Interviewer: What surface does the binder cover? The target is an HTH arsR-type domain-containing protein from Leptolinea, possibly just one domain of it, and the binder is a 93-residue minibinder.

Target sequence: MQALADPTRLIILRLIRAMSMTNTDMAAYLGLARPTVSIHARILREAGLIRSWEEGRVTRHEIDPAAVHKLFRDLEKFLDLPSE

Starting binder sequence: SSPEERRRIARRLREILSTLREHRRELRRIVAEGEAENSDLFMAIIGMSLLTLVQNMPVLRAAREELDFEEYVELLREIKEELRAIRRIYENA

Designer: A largely hydrophobic face. The binder's second and third helices lie over the target's L49, V68, L71, F72, L75, F78 and L79, with the target's R14, R17, E76 and D80 supplying charges nearby. All the structures and binding outcomes here come from computation, not measurement.

Interviewer: Take G47K+T52V+F69H. Binder G47 grazes the target's L13 and L49, while T52 and F69 have no lasting contact.

Designer: Predicted binding is reduced, and the complex has no reliable arrangement. A long, charged lysine may fit poorly against those leucines, but the other changes could contribute. The starting design remains the current lead.

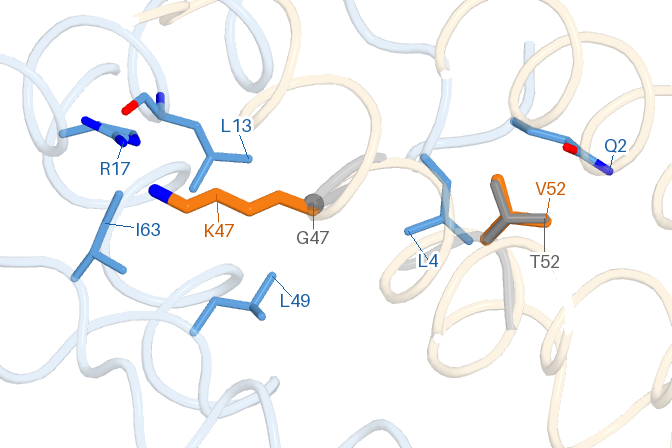
G47K and T52V, with nearby target residues including L13 and L49; old side chains are gray, new ones orange and target residues blue. Only one of the repeated predictions is pictured each time, with dashes for its possible hydrogen bonds; some don't hold up in repeat predictions, and the text doesn't count them.

Interviewer: What about M43Q+L50G+R84K? Binder M43 touches target R17, R84 touches target E76, and L50 sits among the target's L49, L71, F72 and L75.

Designer: Predicted binding is sharply reduced, again without a trustworthy placement. Glycine removes a hydrophobic side chain and tends to loosen helices, so it is a suspect, though the changes aren't separated.

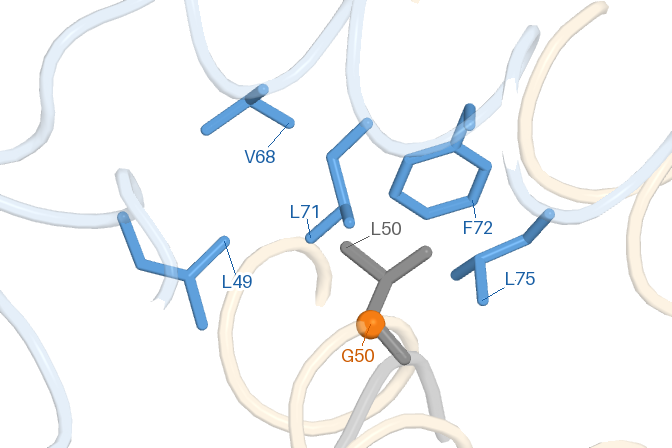
L50G with target residues L49, V68, L71, F72 and L75.

Interviewer: And H23Y, in the binder's first helix, where histidine has no regular partner on the target?

Designer: That leaves predicted binding essentially unchanged. Tyrosine finds no partner either, which probably explains it. We keep histidine.

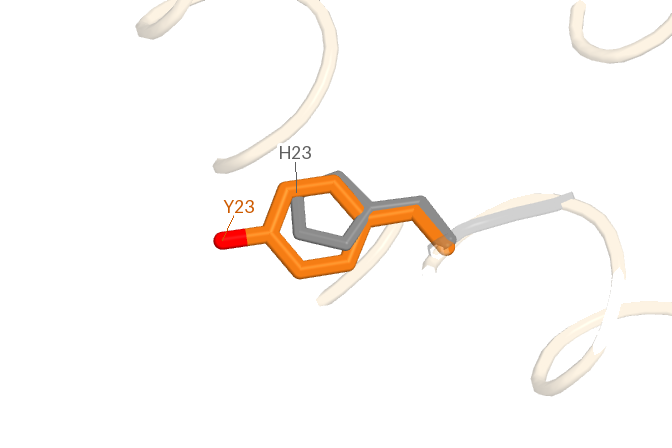
H23Y, with no target residue close enough to be drawn.

Interviewer: M48H replaces a methionine in the binder's second helix that rests on target L10.

Designer: Predicted binding stays about level. Histidine makes no persistent contact, while binder E91 gains a hydrogen bond to target H69. The methionine seems dispensable here, but the current lead stands.

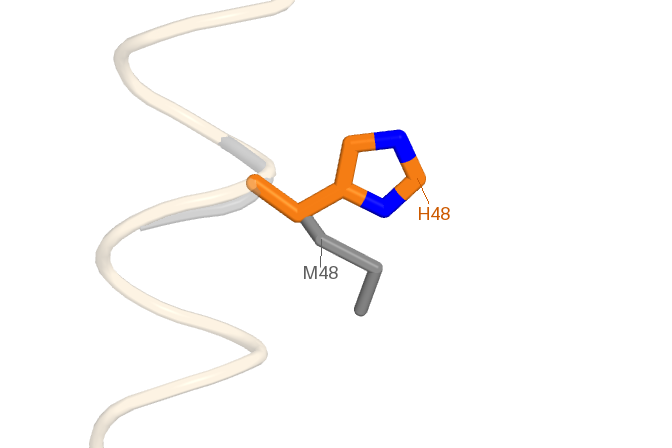
M48H, with no target residue near enough to appear.

Interviewer: How about Y90I? That tyrosine, in the binder's third helix, lies against the target's V68, H69 and F72.

Designer: It reduces predicted binding, and the binder's position becomes uncertain. Branched isoleucine probably cannot cover this patch as a broad aromatic ring does. Tyrosine stays.

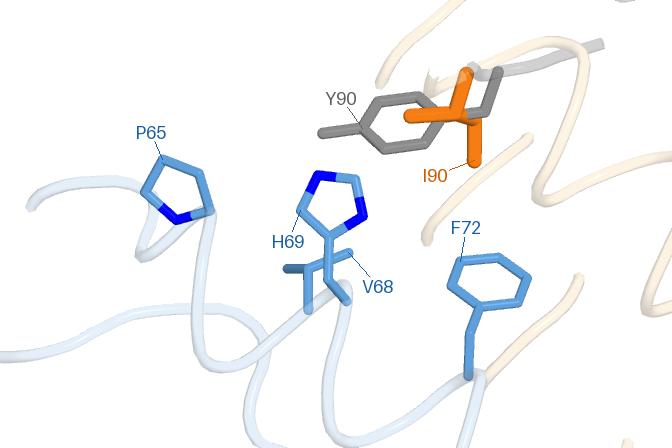
Y90I beside target residues P65, V68, H69 and F72.

Interviewer: Consider T19I+L41D+Y90F. Binder T19 has no stable contact, L41 just brushes target R14, and Y90 covers that same patch.

Designer: Predicted binding is improved, and this becomes the current lead. Phenylalanine keeps the contacts with target V68, H69 and F72, while I19 and D41 make no consistent ones. Aspartate could suit the positive charge around target R14, but the contacts don't explain the gain or single out a change.

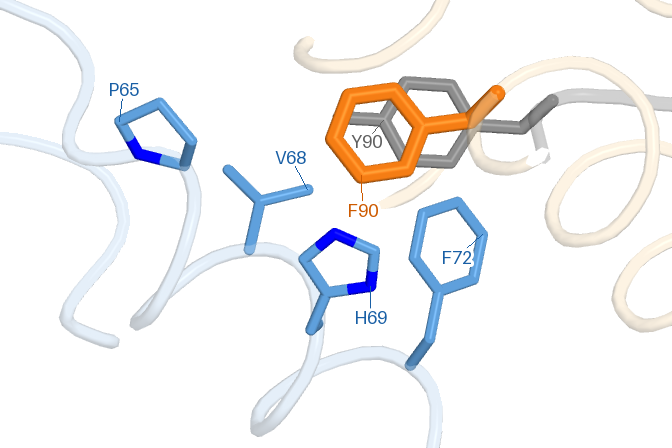
Y90F beside target residues P65, V68, H69 and F72.

Interviewer: What does L60I do, where the binder's leucine meets target F78?

Designer: Very little: predicted binding is unchanged. Isoleucine touches target F78 and L79, so either hydrophobic shape appears to serve. Leucine is retained.

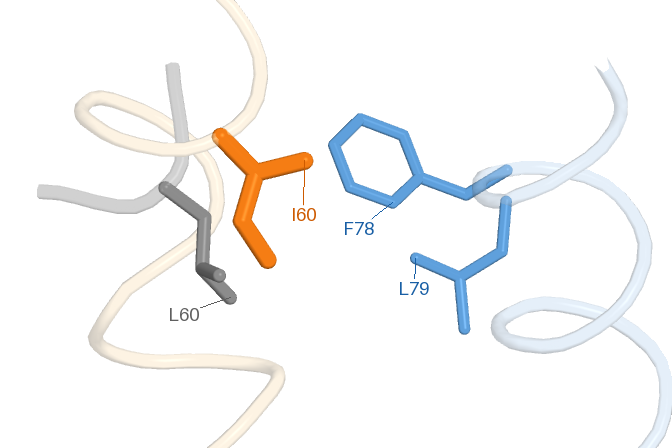
L60I with target residues F78 and L79.

Interviewer: In D40E+L76Y, binder D40 is a loop residue against target R17, and L76 contacts target L79.

Designer: There is no real difference in predicted binding. E40 lies against target A18 instead, and Y76 reaches target L79 and L81, while binder V54 and R64 lose contacts. Gains and losses may cancel, and neither change is kept.

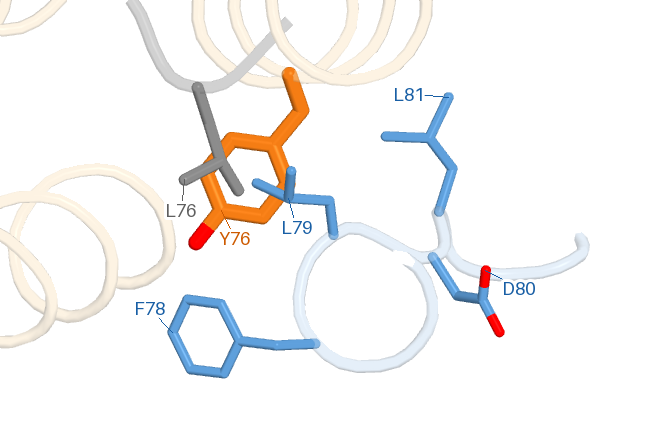
L76Y with target residues F78, L79, D80 and L81.

Interviewer: Now D41Y+A44S+L50F. Binder D41 has no firm contact, A44 touches target L13, and L50 nestles among the target's L49, V68, L71, F72 and L75.

Designer: This design has reduced predicted binding, so it is dropped. The binder shifts, F50 loses target L49, and neither S44 nor Y41 holds a contact. The ring may push the helix out of place, although the other changes could matter too.

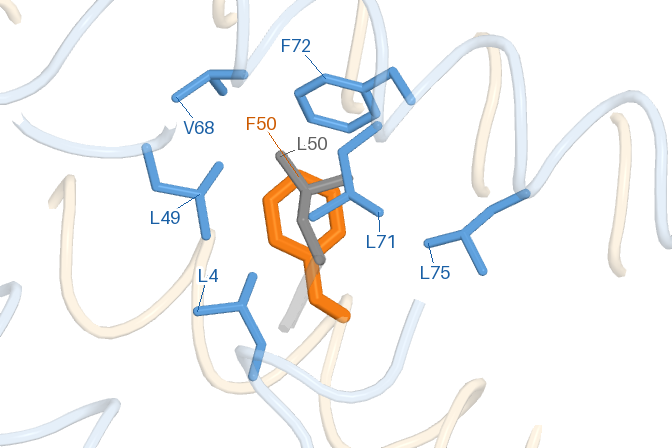
L50F with target residues L4, L49, V68, L71, F72 and L75.

Interviewer: And L50W alone, replacing the leucine in that same hydrophobic cluster?

Designer: Predicted binding is greatly reduced, with no dependable model of the complex. Here the cause is isolated, and the likely reading is that tryptophan is too big for the space. Leucine stays.

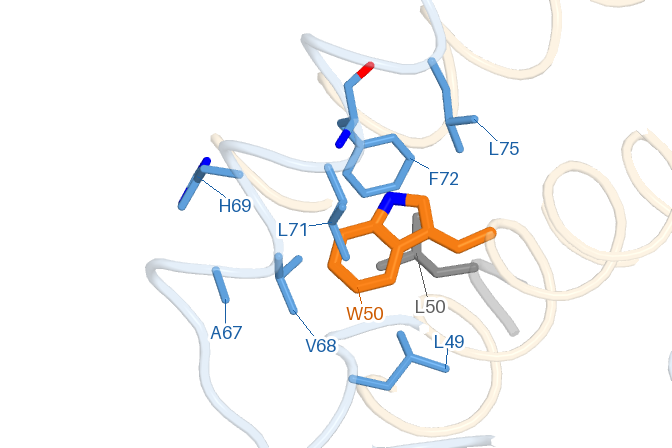
L50W with surrounding target residues including L49, L71, F72 and L75.

Interviewer: What about G47A? In the current lead, that binder glycine only skims target L49.

Designer: The change improves predicted binding and is carried forward. Alanine rests against target L13 and L49, and binder Q55 gains a hydrogen bond to target R9. The methyl group probably fills a small hydrophobic gap, and alanine also favors a helix more than glycine does.

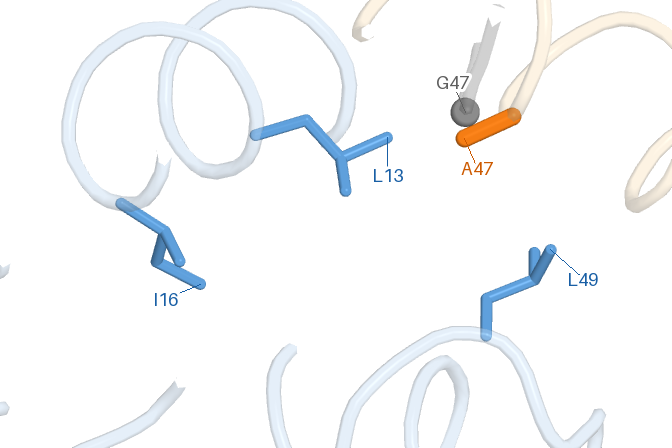
G47A with target residues L13, I16 and L49.

Interviewer: F90Y restores the binder's tyrosine, where phenylalanine touches target V68, H69 and F72.

Designer: Predicted binding holds roughly steady, so phenylalanine stays. Tyrosine touches the same residues, and its hydroxyl seems immaterial. That hints that the earlier gain owes more to T19I or L41D than to Y90F.

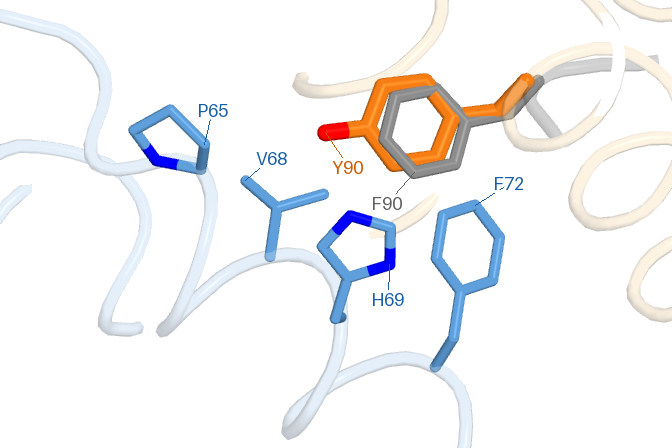
F90Y beside target residues P65, V68, H69 and F72.

Interviewer: How does A47F+L50I+R77F fare? Binder A47 meets target L13 and L49, L50 occupies its cluster, and R77 has no settled contact.

Designer: It is set aside, as predicted binding is reduced. F47 extends to target I63 and V68, but I50 loses target V68 and L75, and F77 finds no partner. Binder I19, D40 and D41 also lose contacts they have in the current lead. Bulk at 47 may disturb the fit, though it isn't tested alone.

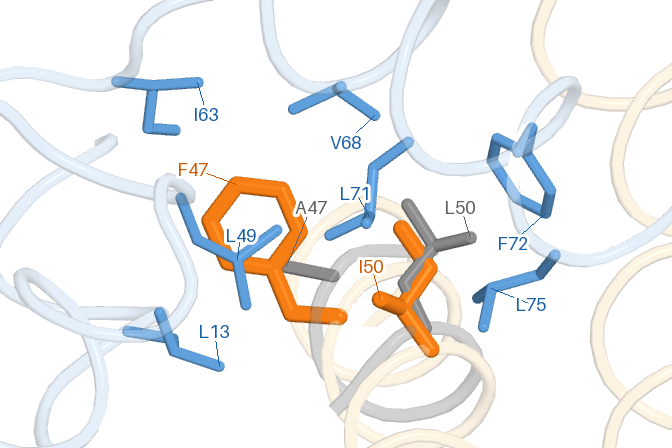
L50I and A47F with target residues including L13, L49, I63, V68 and F72.

Interviewer: Then V73K, where the binder's valine touches L81 near the end of the target chain?

Designer: Predicted binding is effectively unchanged. Lysine only brushes that leucine, and other contacts come and go. This peripheral contact probably matters little, and valine stays.

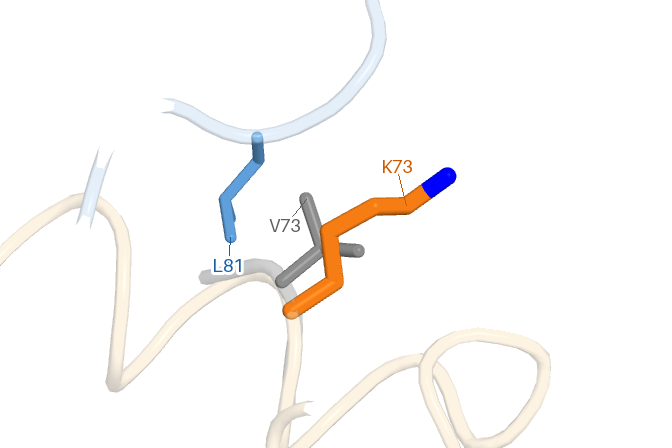
V73K next to target residue L81.

Interviewer: Take M48H+L50A. Binder M48 now lies against target R9, L10 and L13, and L50 still contacts target L49, V68, L71, F72 and L75.

Designer: Together they give improved predicted binding and a new current lead. H48 meets target A5 and L10, A50 touches just target L71 and F72, and binder L51 gains target R9 and L44. A smaller residue at 50 may let the helix settle better, with alanine preserving helical stability that glycine would not. M48H is neutral alone, which points toward L50A, but that test uses an earlier lead, so the credit stays with the pair.

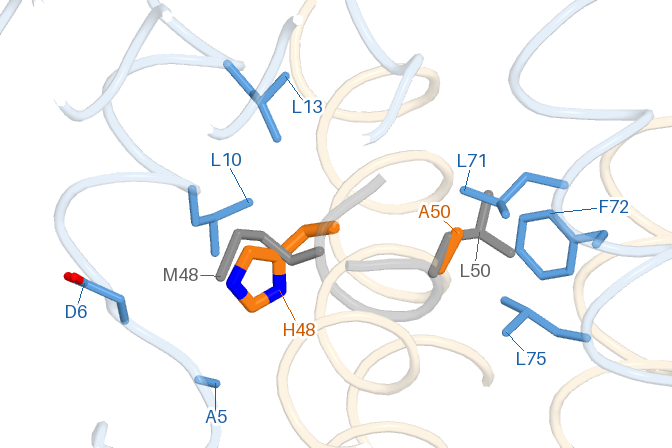
L50A and M48H with target residues including A5, L10, L71 and F72.

Interviewer: What of H48N+V59E+F90H? Binder H48 touches target A5 and L10, V59 has no sustained contact, and F90 covers target P65, V68 and H69.

Designer: The result is reduced predicted binding, and the current lead stands. N48 touches target L10 and L13, E59 has no partner, and H90 merely grazes target P65. Binder R64 gains hydrogen bonds to the target backbone, apparently without compensating. A smaller, more polar ring at 90 is a plausible cause, though unproven.

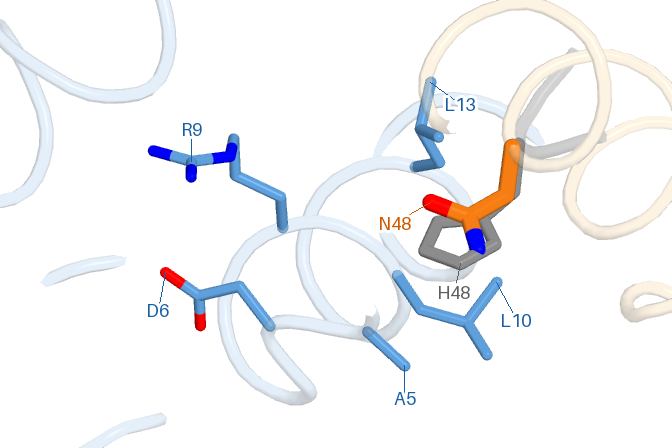
H48N with target residues A5, D6, R9, L10 and L13.

Interviewer: And E15D+A47M+L83K? Binder E15 touches target L4, A47 touches target L13, and L83 leans on target F72.

Designer: Predicted binding is reduced by a wide margin, so none is kept. D15 still meets target L4, and M47 spreads to target L49, I63 and V68. K83 keeps target F72, reaches L79 and forms a salt bridge with E76, but binder R84 loses its own bridge to E76, and Q55 loses its hydrogen bond to target R9. Crowding at 47 or a charge against the hydrophobic face could be responsible, despite the added contacts.

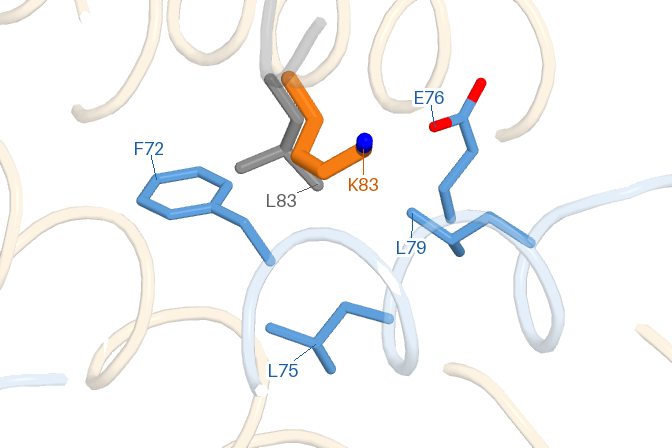
L83K with target residues F72, L75, E76 and L79.

Interviewer: Which design is best overall?

Designer: The one carrying T19I+L41D+G47A+M48H+L50A+Y90F. Its predicted binding is greatly improved over the start, and its interface is modelled with confidence.

Final binder sequence: SSPEERRRIARRLREILSILREHRRELRRIVAEGEAENSDDFMAIIAHSALTLVQNMPVLRAAREELDFEEYVELLREIKEELRAIRRIFENA

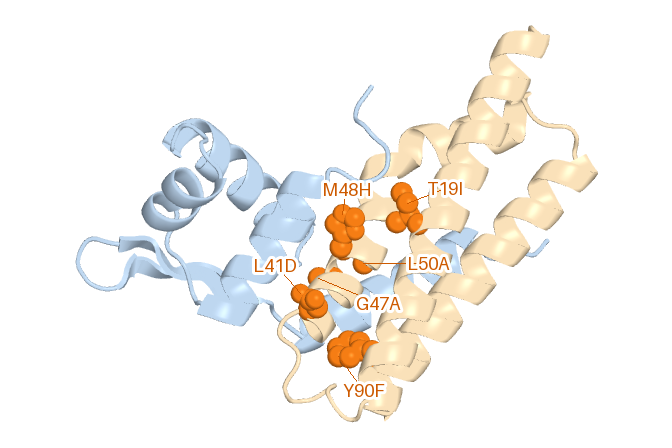
The whole final complex, with the target pale blue, the binder pale orange and side chains that differ from the start as orange spheres.

Interviewer: So what does this target want from a binder?

Designer: The predictions favor a close-fitting second helix, with alanine at binder 47 facing target L13 and, alongside H48, alanine at 50 facing target L71 and F72. They favor phenylalanine or tyrosine at binder 90, over the patch around target V68 and H69.

Hydrophobic side chains carry much of the remaining modelled interface, though most are not tested individually. Binder I46, L83 and I86 meet target F72, L51 meets target L44 and L49, L53 and V54 meet target L75, M57 and L60 meet target F78, and I16 and I19 meet target L4. Around them, binder D41 pairs with target R14, K80 with target D80, and R84 and R87 with target E76, while Q55 hydrogen-bonds to target R9.

The predictions argue against tryptophan at binder 50 and isoleucine at 90. Less certainly, because the evidence comes from combined changes, they argue against long or bulky residues at 47, glycine, phenylalanine or isoleucine at 50, lysine at 83 and histidine at 90.